Scientist: The binder covers a largely helical surface of a reverse transcriptase from Bacillota, where a hydrophobic patch is bordered by charged side chains.

The target sequence is: MSELLEQILSRDNMFAALNKVKANKGAGGIDGISTEEIDQYLKDNWVEIRDKIRRRKYKPKPVRRVEIPKPNGGVRNLGIPTIVDRVIEQAIAQVLTPIAEPYF

The starting minibinder, our first template, is: GPNDDIEGRINVEEKIGDKIYVKTLVLYKDKVYLGLTPLDEYDPDESPLDGLGFPISLKPPEHQEEFKEALKIFTYYNNQ

Backbone model:
Amino acid sequence: MSELLEQILSRDNMFAALNKVKANKGAGGIDGISTEEIDQYLKDNWVEIRDKIRRRKYKPKPVRRVEIPKPNGGVRNLGIPTIVDRVIEQAIAQVLTPIAEPYF
Amino acid sequence: GPNDDIEGRINVEEKIGDKIYVKTLVLYKDKVYLGLTPLDEYDPDESPLDGLGFPISLKPPEHQEEFKEALKIFTYYNNQ
Repeated sequence: MSELLEQILSRDNMFAALNKVKANKGAGGIDGISTEEIDQYLKDNWVEIRDKIRRRKYKPKPVRRVEIPKPNGGVRNLGIPTIVDRVIEQAIAQVLTPIAEPYF
Repeated sequence: GPNDDIEGRINVEEKIGDKIYVKTLVLYKDKVYLGLTPLDEYDPDESPLDGLGFPISLKPPEHQEEFKEALKIFTYYNNQ
């Protein structure tokens, strides 16, 4: 059993990640799911998503590209993940950050 | 391309003090790195390797391959 993967996918860790992503409020990704819709979406789909992650079959959706002007001219291209993908990324980072922080 | 050896990548925003940073976890050449880049300097079209300053030890060391594979989840779609 992967202790770290199950930590990432635990109910408490995923709930903290979801709340963090919702509090940040950002532009939606390509699937159009809003922060008002995400709770119901995860209620309906989380078991399947988690199973896919455990089996290495989960595939994140493409990011939505947005151009942001640079101060010196030109643009930055930001990729905006879906809310679901942001929650998963946040959950992974929450487990990994304490591993790295003692070296600061 | 210049990022051919990146096998996994995730990005999250984090407020540290009064600034917002992009925290990047990168699986590169079988090692995991933590990068911290101020949001106003972050450019996802540039190589994340230029911002890597913090290789991290995965703990516990067992299951490292499973954890590295979890990081690979986002590489395909984040490079599109």

Colleague: All structures and binding outcomes here come from computation, not measurement. Each mutant is compared with the template, meaning the best design so far.

Scientist: What happens with leucine in place of Glu41, a binder loop residue that grazes the target's Arg76?

Colleague: The mutant is less likely to bind, by the model. Its placement on the target is too uncertain to read contacts from. Losing a negative charge near the arginine may be the cost.

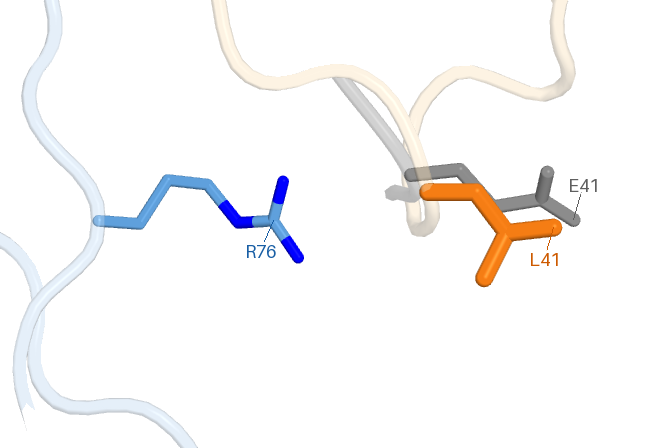
Leucine in place of Glu41 near target Arg76, with the old side chain gray, the new one orange and target residues blue. Only one of the repeated predictions is pictured each time, with dashes for its possible hydrogen bonds; the text counts only contacts that most of the models share.

Scientist: And proline in place of Thr75, a loop residue with no lasting contact to the target?

Colleague: That comes out far ahead in the prediction and becomes the template. Proline makes no lasting contact either, so contacts don't explain the gain. Its ring restricts the backbone, which might steady the neighboring binder residue Phe74 against the target.

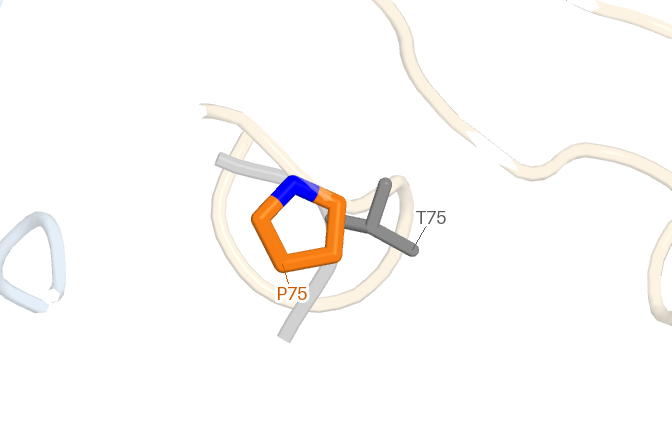
Proline in place of Thr75, with no target residue close enough to show.

Scientist: In the binder's helix, Glu66 rests against target Leu4 and hydrogen-bonds to its backbone. How does asparagine in place of Glu66 fare?

Colleague: It is predicted to bind more weakly, so glutamate stays. Asparagine touches target Ser2 and Leu4, and binder Lys23 picks up target Thr97, but the hydrogen bond is gone. The shorter side chain probably cannot reach its partner.

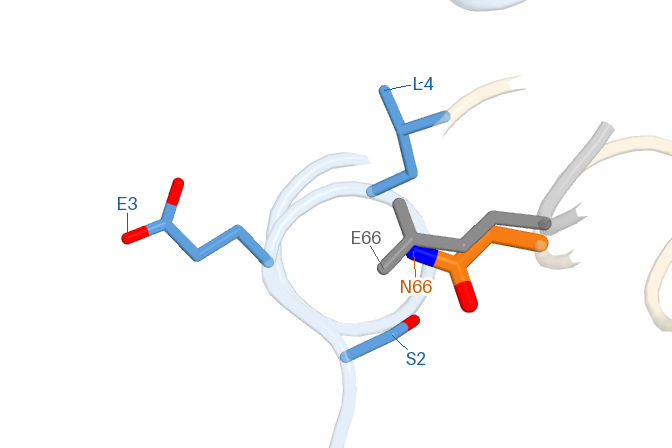
Asparagine in place of Glu66, beside target Ser2, Glu3 and Leu4.

Scientist: What about tyrosine in place of Glu13, on the first strand? The glutamate only brushes target Lys20, Asn24 and Gln90.

Colleague: The prediction comes out level, and the template stands. Tyrosine finds no consistent partner, suggesting that those glancing contacts contribute little.

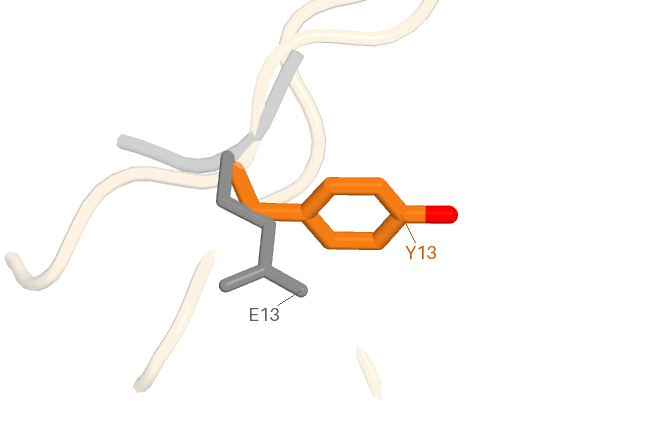
Tyrosine in place of Glu13, with the old binder overlaid on the new pose.

Scientist: Binder Lys59, in a loop, shares a backbone-to-backbone hydrogen bond with target Ile99. What does leucine in place of Lys59 do?

Colleague: It is predicted to stabilize the complex greatly, and joins Pro75 in the template. Leucine lies against target Tyr103. Binder Phe54 also gains contact with target Tyr103 and Phe104, and binder His63 with target Leu4. A nonpolar side chain here likely helps a hydrophobic cluster form around the target's aromatic rings.

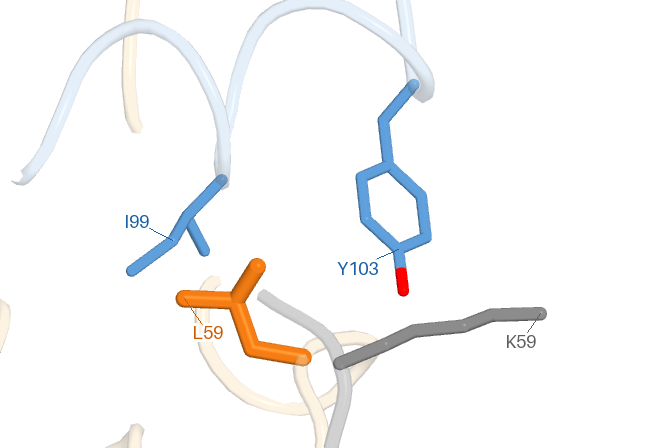
Leucine in place of Lys59 near target Ile99 and Tyr103, with the old binder overlaid on the new pose.

Scientist: Near the binder's C terminus, the loop residue Asn79 skims target Pro60 and Val63. What of threonine in place of Asn79?

Colleague: The mutant is about as likely to bind, by the model, and is not kept. Threonine just reaches target Pro62, apparently trading one marginal contact for another.

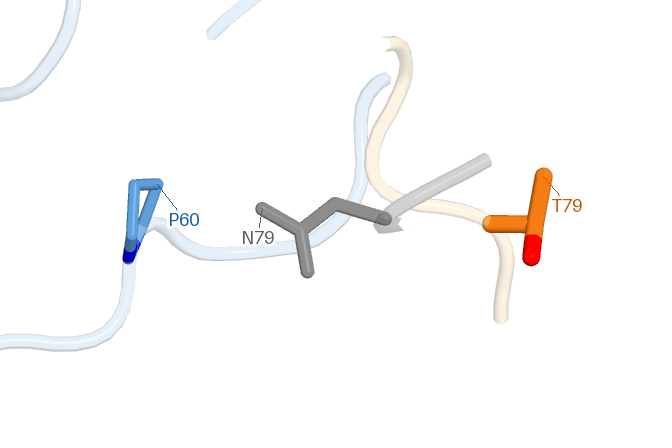
Threonine in place of Asn79, near target Pro60.

Scientist: And leucine in place of Gln80, its neighbor, which lightly touches target Val63 and Arg65?

Colleague: Predicted binding hardly changes, so glutamine remains. Leucine settles against target Gly79, while binder Asp45 loses its salt bridge to target Arg65. The gain and loss may cancel.

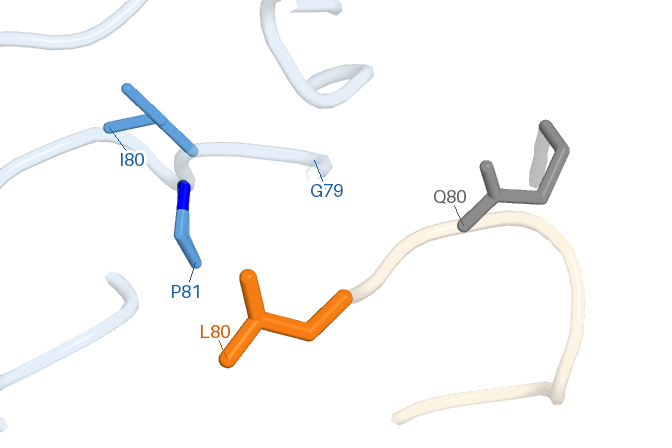
Leucine in place of Gln80 near target Gly79, Ile80 and Pro81, with the old binder overlaid on the new pose.

Scientist: Leu71, in the binder's helix, sits against target Leu96. How does phenylalanine in place of Leu71 compare?

Colleague: It comes out behind in the prediction and is dropped. The ring still meets Leu96, and binder Leu59 and Ile73 gain contacts with target Ile99 and Leu5, respectively. However, binder His63 leaves target Leu4, and binder Glu66 approaches the like-charged target Glu3. The extra bulk may shift the helix unfavorably.

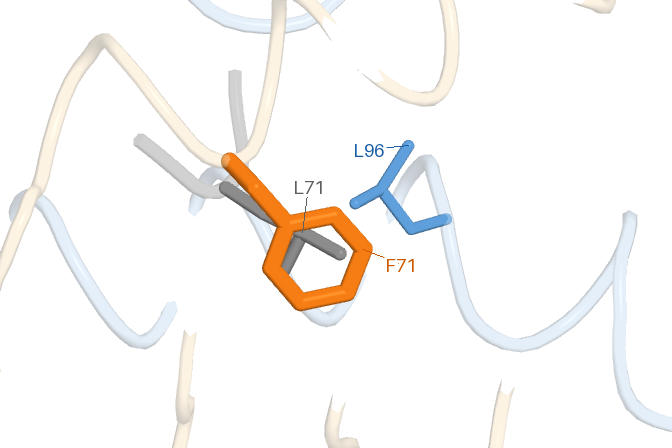
Phenylalanine in place of Leu71, beside target Leu96.

Scientist: On the first strand, Ile10 nestles against target Glu89, Ile92 and Ala93. What follows from methionine in place of Ile10?

Colleague: This mutant is predicted to bind far more weakly, so isoleucine stays. Methionine touches the same residues, which leaves the loss unexplained by contacts. Possibly the stiffer, beta-branched isoleucine supports the strand and fits the site better.

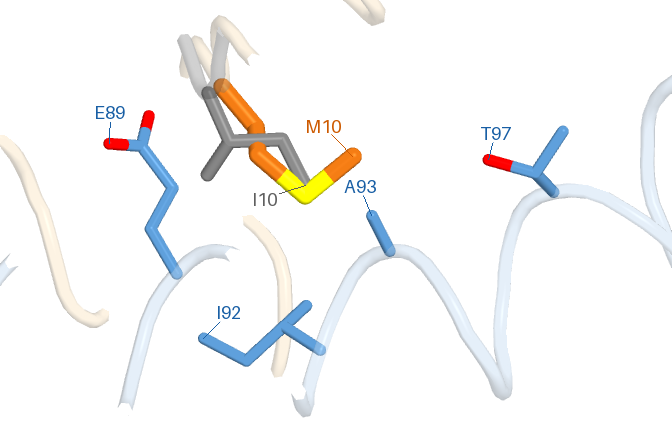
Methionine in place of Ile10, with target Glu89, Ile92, Ala93 and Thr97.

Scientist: Lys23, on the second strand, contacts target Thr97 and forms a salt bridge with target Glu101. What about serine in place of Lys23?

Colleague: It comes out about even in the prediction, leaving the template unchanged. Serine keeps neither interaction. The salt bridge may be worth little, as is common where water competes for the charges.

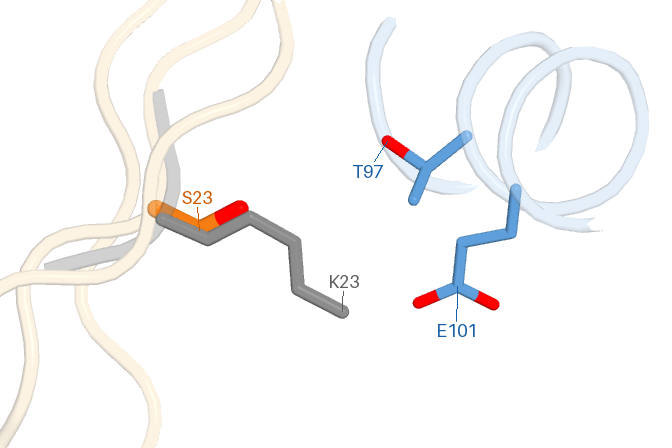
Serine in place of Lys23, near target Thr97 and Glu101.

Scientist: Back at the loop position that skims target Pro60 and Val63, what does serine in place of Asn79 give?

Colleague: Predicted binding is similar, and asparagine stays. Serine has no persistent partner, and binder Leu25 loses touch with target Leu96. Neither change seems to matter much.

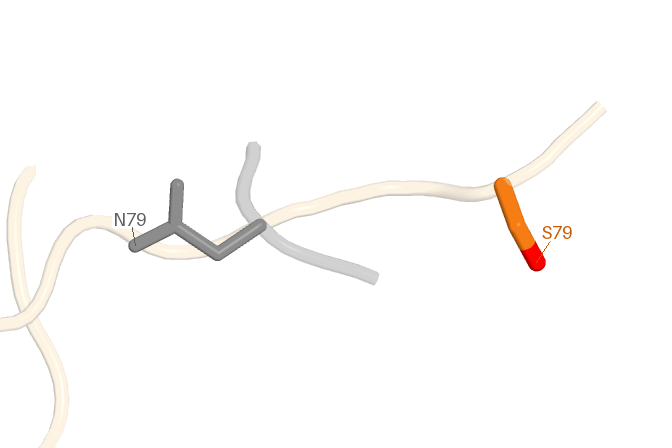
Serine in place of Asn79, with the old binder overlaid on the new pose.

Scientist: And glutamate in place of Asp45, the loop residue with the salt bridge to target Arg65?

Colleague: The replacement is predicted neither to stabilize nor to destabilize the complex, and is not carried forward. Glutamate hydrogen-bonds to target Asn77 instead, while binder Gln80 gains a backbone hydrogen bond to Arg65. These polar arrangements appear roughly equivalent.

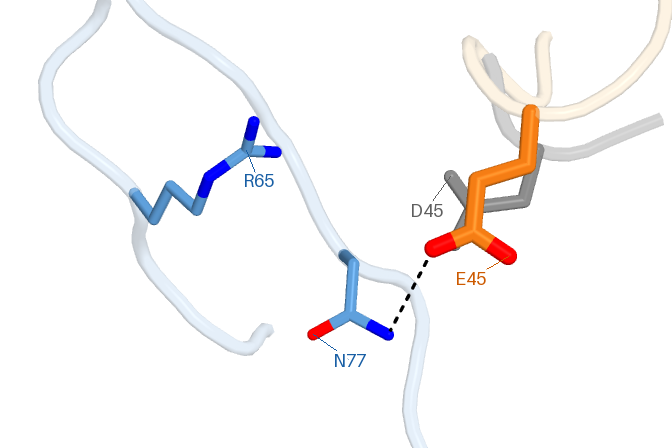
Glutamate in place of Asp45, near target Arg65 and Asn77.

Scientist: Leu34, on the third strand, leans on target Glu101 and Phe104. How does tryptophan in place of Leu34 do?

Colleague: It is predicted to bind about as tightly, so leucine remains. Tryptophan keeps both partners, but binder Lys23 and Asp45 lose their salt bridges, and binder Leu25 parts from target Leu96. Any benefit from the larger ring may be offset by those losses.

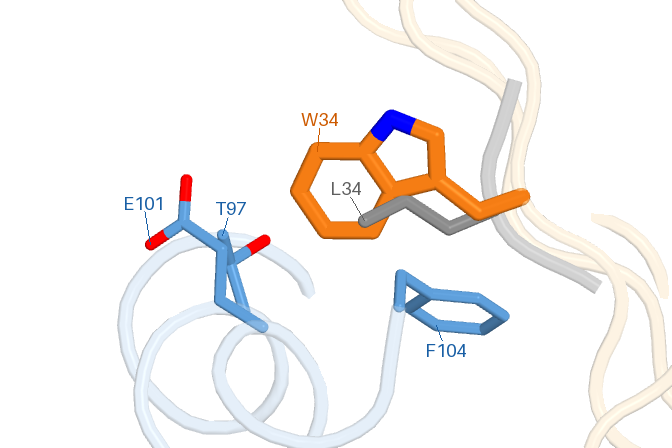
Tryptophan in place of Leu34, with target Thr97, Glu101 and Phe104.

Scientist: What about glutamate in place of Asn79, given the asparagine's faint contact with target Pro60 and Val63?

Colleague: The mutant is no more or less likely to bind, by the model, and the template holds. Glutamate forms no stable contact, so its charge probably faces solvent.

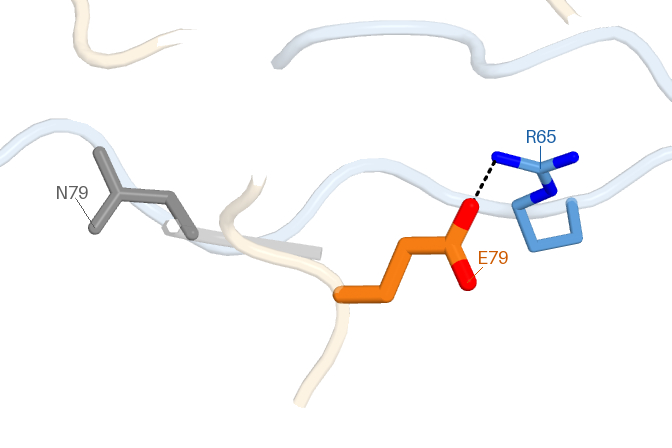
Glutamate in place of Asn79 near target Arg65, with the old binder overlaid on the new pose.

Scientist: And methionine in place of Asn79, beside those same target residues?

Colleague: It ties with the template in the prediction and is not adopted. Methionine does rest on target Val63, but a contact from a presumably mobile tail may add little.

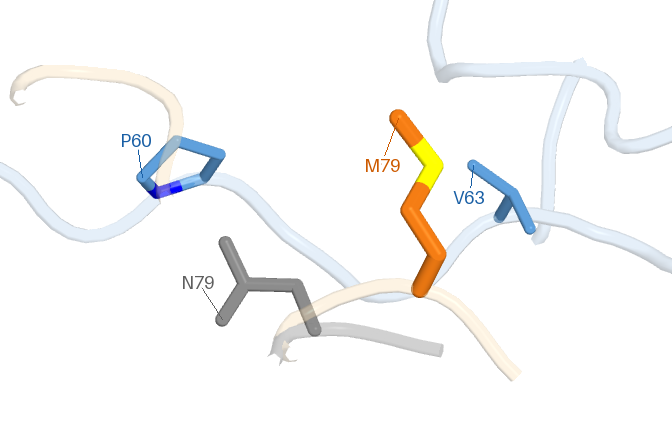
Methionine in place of Asn79, near target Pro60 and Val63.

Scientist: Leu25, on the second strand, touches target Leu96. What happens with isoleucine in place of Leu25?

Colleague: Predicted stability is much the same, and leucine stays. Isoleucine meets target Ala93 instead, binder Leu34 gains target Ala100, and binder Lys23 loses its salt bridge to target Glu101. The packing seems to rearrange without net benefit.

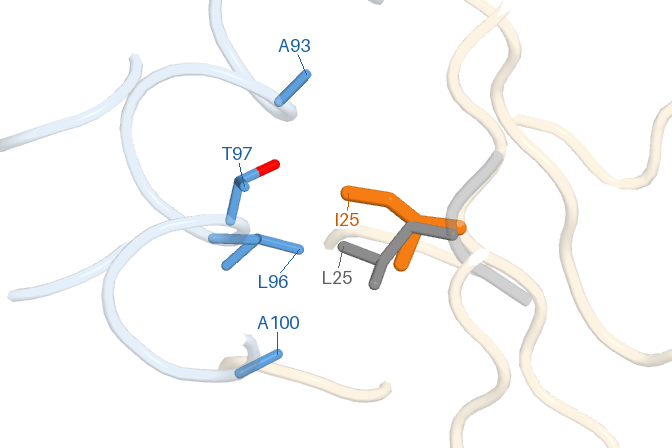
Isoleucine in place of Leu25, with target Ala93, Leu96, Thr97 and Ala100.

Scientist: Which design is best overall?

Colleague: The one with proline in place of Thr75 and leucine in place of Lys59. It is predicted to bind far more tightly than the start, and its interface is modelled with confidence.

Its sequence is: GPNDDIEGRINVEEKIGDKIYVKTLVLYKDKVYLGLTPLDEYDPDESPLDGLGFPISLLPPEHQEEFKEALKIFPYYNNQ

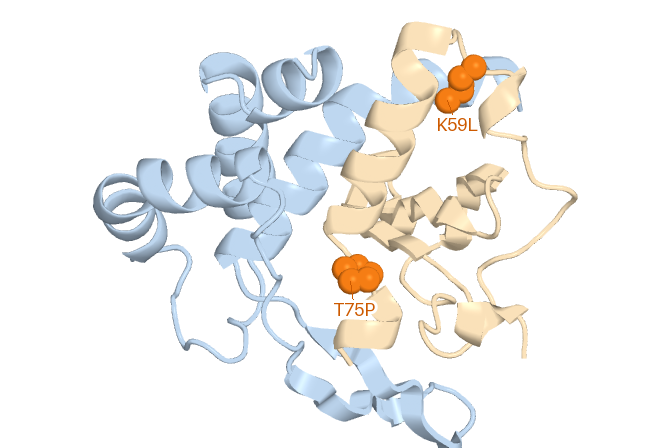
The final complex, with the target pale blue, the binder pale orange and the side chains that differ from the start as orange spheres.

Scientist: So what does this target want from a binder?

Colleague: The predictions favor well-fitted hydrophobic side chains along the target's stretch from Asp85 to Phe104. Binder Ile10, Val12, Ile73 and Phe74 cover the region around target Glu89, Ile92 and Ala93, while binder Leu25, Phe67 and Leu71 surround target Leu96. Binder Leu34, Phe54 and Leu59 engage target Tyr103 and Phe104, with leucine strongly preferred to lysine at 59. Proline is favored at binder position 75, perhaps for the loop's shape.

Among the polar contacts, the predictions favor glutamate at binder position 66, reaching the backbone near the target's N terminus. The salt bridges from binder Lys23 and Asp45 look replaceable, and the replacements tried at binder positions 13, 79 and 80 make little difference. What the predictions disfavor in the binder is methionine at 10 above all, along with phenylalanine at 71, asparagine at 66 and leucine at 41.